Nanobody Swaps Against a Bacterial SCP Orthologue Domain

A tryptophan on a helix marks this site on an SCP orthologue domain-containing protein from Actinomycetes, and the binder facing it is a nanobody. All structures and outcomes here come from computer models, and none has been checked in the laboratory.

Target: MSAGIGAPSSVLMPQRGTAAYDRSMPPRRRTDPADGRAALARWQDGADDRATRATAVRFTLEELADVAPGRSVEVRVPPDGAVQAVEGPRHTRGTPPNVVETDPQTWLALAAGELTWDEARAGGRLRASGDRADISHLLPLQAARRR

Starting nanobody: QVQLQESGGGLVQAGGSLRLSCAASERLPSNFVVGWFRQGPGKEREFAAAISRSLGDTYYADSVKGRFTISRDNDKNTVYLQMNSLKPDDTAVYYCAAARLRSYSSVPPESEYAYWGQGTQVTVSS

The two are predicted to dock like this:
């Protein structure tokens, strides 16, 4: 008897025989990694146009989800994007969700290591609600370090 | 290298206003602060005001709070210092300067500023 566990549905493509048709939304198309790295580098070099900012935010949120896959924490960076990340139980009905919310410039500064988690919290630039919303141990992101 | 150029200095009567500009020859990195130091006659140079490049946080010496306002136009690589309610004690050479910001809680000490302008004279007469 095969112990073939239906792997957690990869969030790619409709699939027969796994969390059939994955009732969660399909994963959003990833930012092209070359475009994401270029936008992030431009932002670190001082660019602040909306297109560069939005691409850098989406790329770094996708990198967070790659480094720490899971659905226990929602990281929102309006208006540029949001992601679920971090291993752990999903939000259950009747309990507060784990949410990190911040603005694009603050998020990019955190991801790049220009601003610490504690500085962002103390300055009122970031809200983390829920018992397990502290993701400071995942910042800065390796992908945001300059080579 | 980044070059900083001040403008807008001059002679003004007490109670008056001036606006200084500091233009950078190229875009500074996101984690930089740009600001102003001033040196009055016979005094040591002192910090006046600064603004962070990416987040726009502003920093003021106590002696200028409420009277000076710093702002930036990142598209023009320019920082402005609006100086209102000027007093004779504000007479100084004003230097634009830029440094890497190591913490958003405070400006770097003067010794960490890597780029300096030539200075512009502000004279406030009685």
């Amino acid at each position: 008897m095969s112990a073939g566990i239906g792997a957690p549905s990869s969030v790619l493509m409709p699939q027969r025989g796994t969390a059939a048709y994955d009732r969660s939304m399909p994963p959003r198309r990833r930012t092209d990694p070359a475009d994401g790295r270029a936008a992030l580098a431009r932002w670190q070099d001082g660019a602040d146009d909306r297109a560069t900012r939005a691409t850098a935010v989406r790329f770094t949120l996708e990198e967070l989800a790659d480094v720490a896959p899971g659905r226990s924490v929602e990281v929102r960076v309006p208006p540029d994007g949001a992601v679920q990340a971090v291993e752990g139980p999903r939000h259950t009905r009747g309990t507060p969700p784990n949410v990190v919310e911040t603005d694009p410039q603050t998020w990019l500064a955190l991801a790049a290591g220009e601003l610490t988690w504690d500085e962002a919290r103390a300055g009122g630039r970031l809200r983390a609600s829920g018992d397990r919303a502290d993701i400071s141990h995942l910042l800065p992101l390796q992908a945001a370090r300059r080579r | 290298q980044v070059q900083l150029q001040e403008s807008g200095g001059g002679l003004v009567q007490a109670g008056g206003s001036l606006r200084l500009s500091c233009a950078a020859s190229e875009r500074l990195p996101s984690n930089f602060v740009v600001g102003w130091f001033r040196q009055g006659p016979g005094k040591e140079r002192e910090f006046a005001a600064a603004i962070s490049r990416s987040l726009g946080d502003t920093y003021y010496a106590d002696s200028v709070k409420g009277r000076f306002t710093i702002s930036r136009d990142n598209d023009k690589n320019t920082v402005y210092l609006q100086m209102n309610s000027l007093k004779p004690d504000d007479t100084a050479v004003y230097y634009c300067a830029a440094a890497r910001l190591r913490s958003y809680s405070s400006v770097p000490p003067e010794s960490e500023y890597a780029y300096w302008g030539q200075g512009t004279q502000v004279t406030v007469s009685s």

Numbering runs sequentially along each chain, without an antibody scheme. Each step makes one swap in the template, the best nanobody so far.

What does L55→A do in the binder's CDR2 loop?

Prediction: Binding is expected to be far worse. L55 nestles against target Q105, L115 and R125, whereas the alanine variant has no reliable docking position. A methyl group probably cannot fill the same space.

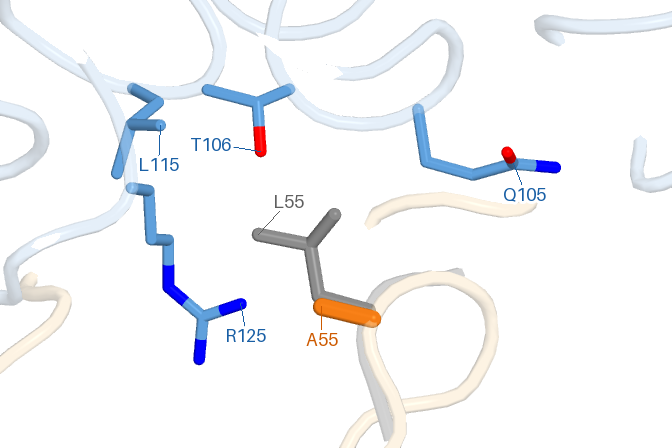
L55→A overlaid on the template's pose near Q105, T106, L115 and R125, with the old side chain gray, the new one orange and target residues blue. Only one of the repeated predictions is pictured each time, with dashes for its possible hydrogen bonds; the description keeps to bonds found in a majority of the models.

How does R53→W fare, also in CDR2?

Prediction: It ranks much worse. R53 hydrogen-bonds to the backbone of target G46, and with tryptophan the model cannot place the binder confidently. A rigid ring may be unable to mimic arginine's flexible reach.

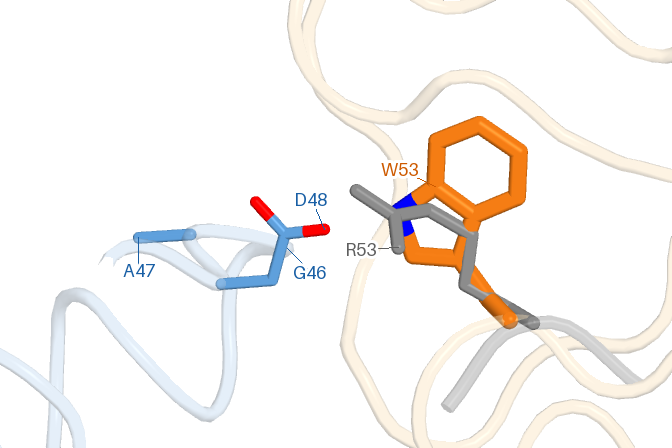
R53→W beside target G46, A47 and D48.

What follows from P29→L in CDR1?

Prediction: Predicted affinity falls sharply. P29 only grazes target Q44, D45 and G46, yet leucine leaves the docking uncertain. Proline restricts the backbone, so it may shape the loop for its neighbors.

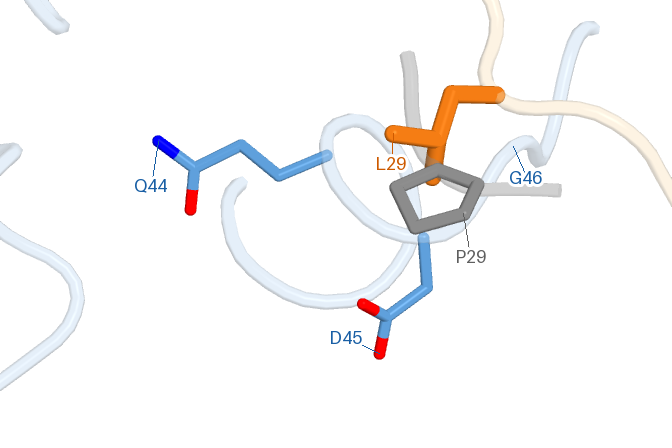
P29→L beside target Q44, D45 and G46.

What is the effect of V34→T in CDR1?

Prediction: It is far superior by the score and becomes the template. Neither residue keeps steady contact with the target, but binder S54 gains a hydrogen bond to target Q105. Trading a methyl for a hydroxyl may adjust the loops indirectly, though the contacts do not establish how.

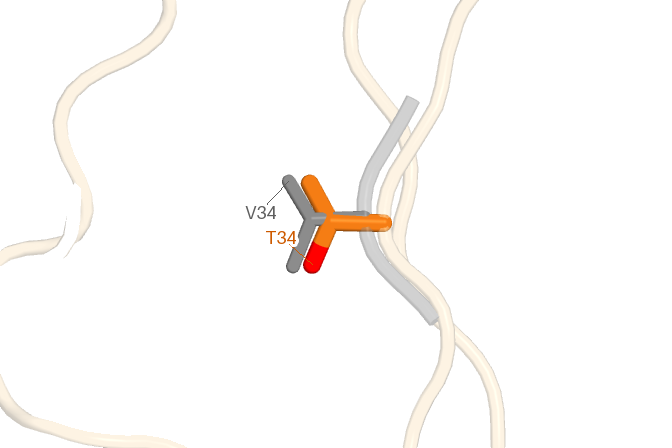
V34→T, with no target residue close enough to draw.

What happens with D57→I in CDR2?

Prediction: The swap is predicted to boost binding and is kept. A salt bridge to target R125 gives way to packing against the same residue, and binder L55 now also reaches target A109. Arginine's chain has a nonpolar stretch, which may suit isoleucine.

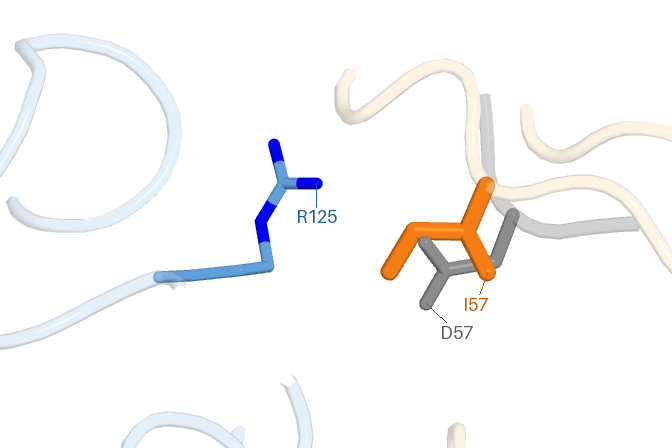
D57→I beside target R125.

Where does S54→Y in CDR2 rank?

Prediction: It ranks far below the template. By now S54 only brushes target W43 and Q105, and tyrosine yields no dependable complex. The ring is probably too large for the gap.

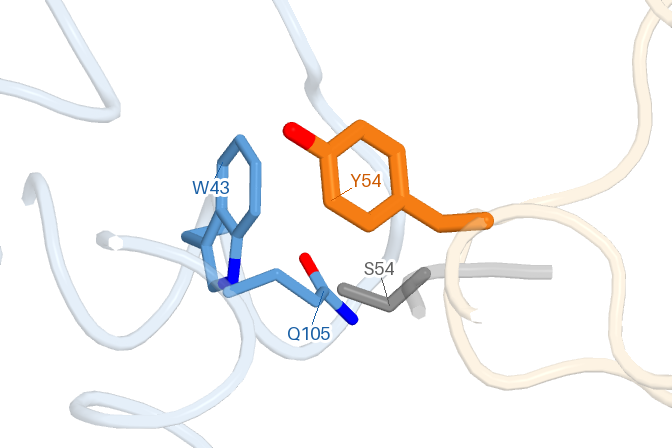
S54→Y beside target W43 and Q105.

And S54→A?

Prediction: Predicted affinity rises, and this becomes the template. Alanine touches target W43 and Q105 as lightly as serine does, so the contacts do not explain the gain. Perhaps a small nonpolar group sits more comfortably beside tryptophan than a hydroxyl.

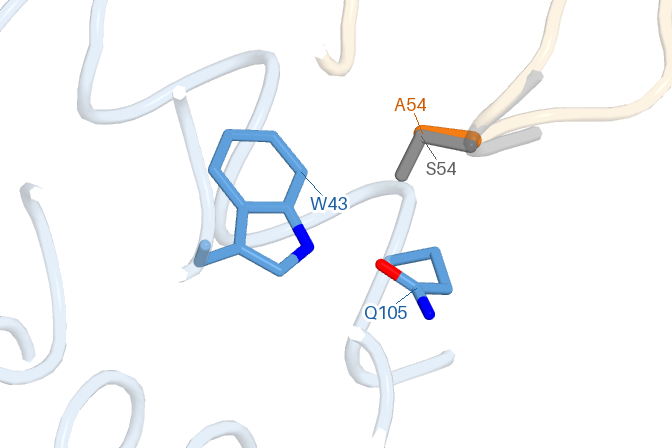
S54→A beside target W43 and Q105.

What about A54→L?

Prediction: It is predicted to bind much worse. Leucine does pack against target W43 and Q105, but binder L55 loses target A109, and binder R27 loses the hydrogen bond it now makes to the target's D45 backbone. As with tyrosine, the bulk seems to push the partners out of alignment.

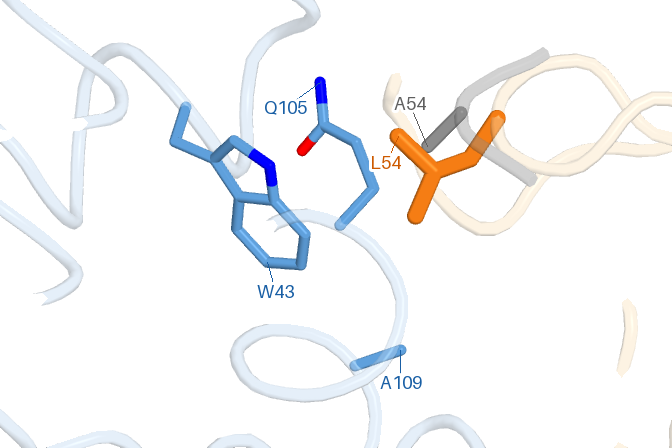
A54→L beside target W43, Q105 and A109.

How does S30→D in CDR1 compare?

Prediction: It is far inferior by the score. S30 lies against target W43 and Q44 and hydrogen-bonds to the Q44 backbone and to E114. With aspartate no trustworthy arrangement emerges, plausibly because a hydrogen-bond donor becomes a negative charge facing glutamate.

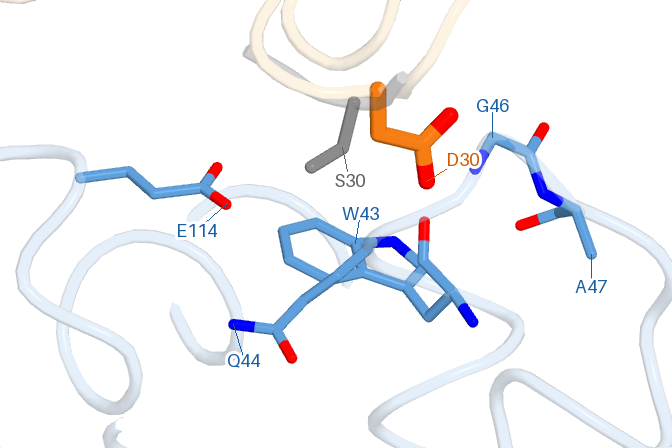
S30→D overlaid on the template's pose near target W43, Q44 and E114.

What comes of L55→E in CDR2?

Prediction: Predicted affinity falls steeply. L55 packs against target Q105, A109, L115 and R125, and its backbone hydrogen-bonds to R125. The glutamate variant cannot be placed with confidence. Despite the nearby arginine, burying a charge beside alanine and leucine is likely costly.

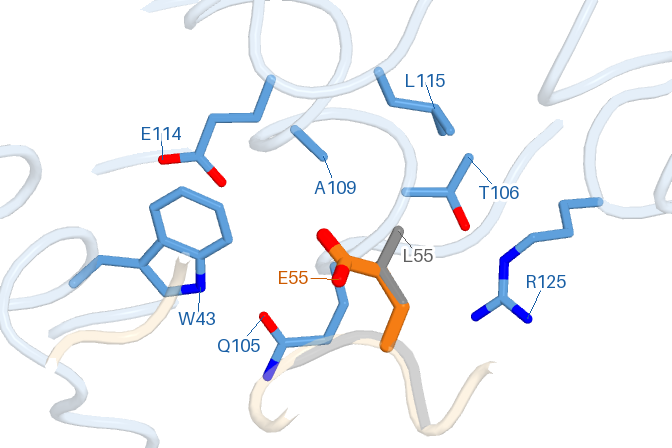
L55→E overlaid on the template's pose near target Q105, A109, L115 and R125.

What does Y104→L do in CDR3?

Prediction: It ranks much worse. Y104 rests on target E114 and L115, with a backbone hydrogen bond to E119. Leucine packs against L115 and E119 but loses that bond and the E114 contact, suggesting that a broad ring fits this surface better.

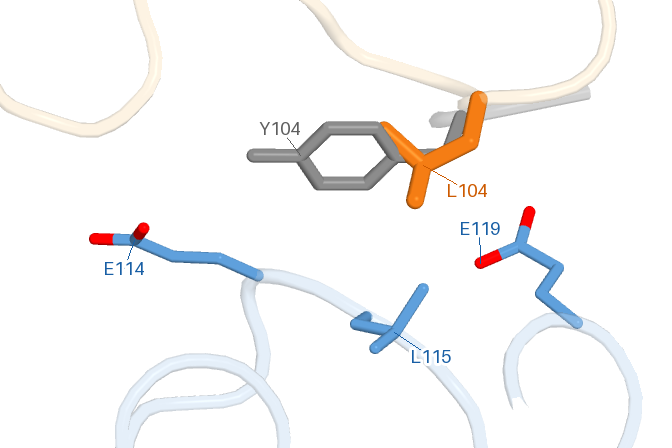
Y104→L beside target E114, L115 and E119.

And Y104→F?

Prediction: It is predicted to bind worse, though the loss is smaller than with leucine. Phenylalanine keeps the packing on target E114 and L115 and the backbone bond to E119. The missing hydroxyl appears to matter, but the contacts do not show why.

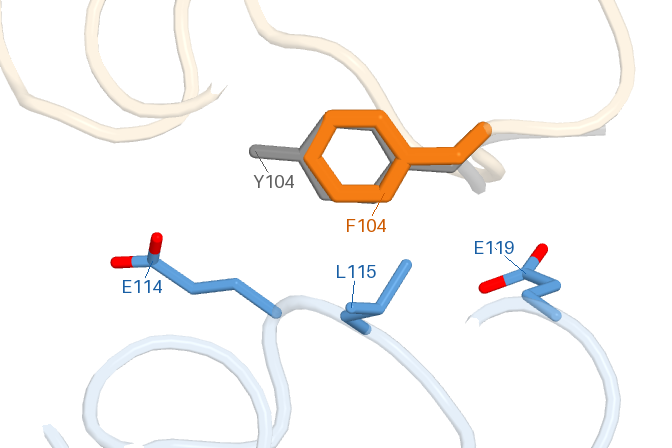
Y104→F beside target E114, L115 and E119.

How does N31→I in CDR1 turn out?

Prediction: It is predicted to diminish binding greatly. N31 sits against target E114, while isoleucine only skims E114 and W43. A polar amide is probably a better neighbor for that charge than a branched hydrocarbon.

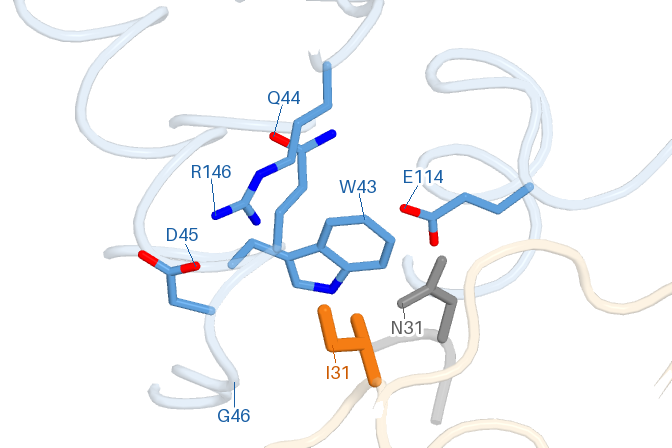
N31→I near target W43, Q44 and E114.

What is the result of L55→N in CDR2?

Prediction: It is far inferior by the score. Leucine's contacts with target Q105, A109, L115 and R125 give way to an uncertain docking. Asparagine has a similar shape but is polar, so together with alanine and glutamate it suggests a need for both bulk and nonpolar character.

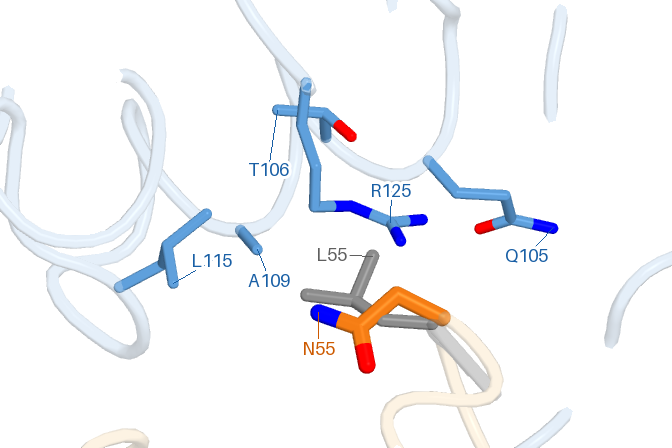
L55→N overlaid on the template's pose near target Q105, A109, L115 and R125.

Where does P108→V in CDR3 land?

Prediction: It ranks far worse. Neither residue touches the target steadily, yet binder R27 loses its hydrogen bond to the target's D45 backbone. Proline may support the shape of CDR3, but the contacts leave this distant effect unexplained.

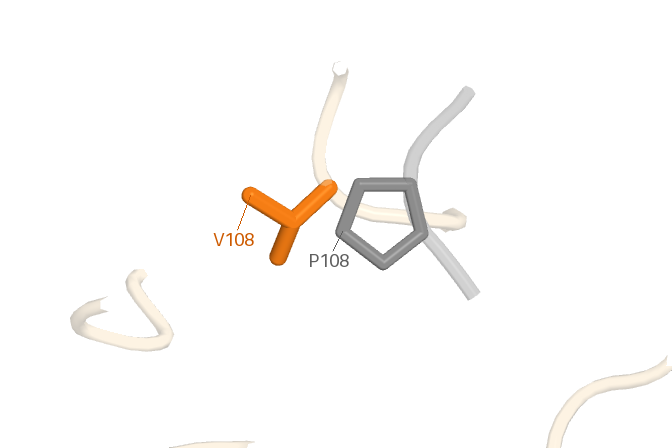
P108→V, with no target residue close enough to draw.

What happens with Y104→R in CDR3?

Prediction: Binding is expected to be much worse. Tyrosine lies on target E114 and L115 and bonds to E119 through its backbone, while arginine gives no reliable complex. Nearby glutamates apparently cannot make up for the lost ring.

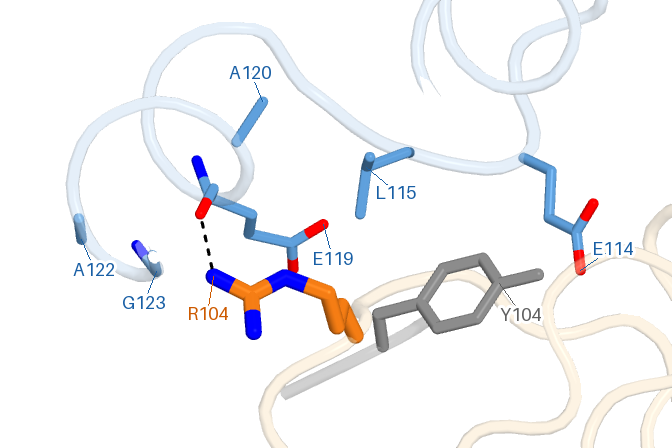
Y104→R near target E114, L115 and E119.

The best design overall carries V34→T, D57→I and S54→A. It ranks far better than the start, and its interface is modelled with confidence.

Final nanobody: QVQLQESGGGLVQAGGSLRLSCAASERLPSNFVTGWFRQGPGKEREFAAAISRALGITYYADSVKGRFTISRDNDKNTVYLQMNSLKPDDTAVYYCAAARLRSYSSVPPESEYAYWGQGTQVTVSS

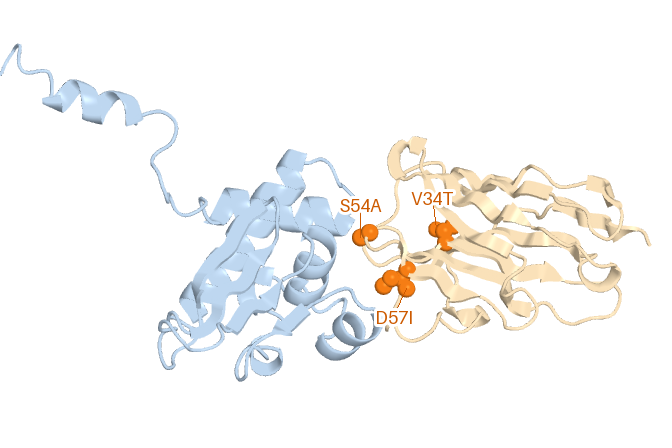
The final complex, with the target pale blue, the binder pale orange and the changed side chains as orange spheres.

For this target, the predictions favor a binder that combines backbone hydrogen bonds with snug packing. Along the target's W43 to A47 stretch, binder R27 and R53 bond to the backbone, while the small hydroxyl-bearing S30 engages Q44 and E114. Polar N31 also rests against E114.

The target patch of Q105, A109, L115 and R125 favors nonpolar leucine at binder position 55, with isoleucine at 57 against R125. Position 54 does best small, as alanine. In CDR3, tyrosine is preferred at 104 over target E114 and L115, and binder S103, Y104 and S105 all hydrogen-bond to target E119. Away from the interface, threonine is favored at 34, and prolines 29 and 108 are worth keeping despite little or no contact.

The models argue against bulk at binder position 54, tryptophan at 53, negative charge at 30, isoleucine at 31, small or polar residues at 55, and loss of the ring or its hydroxyl at 104.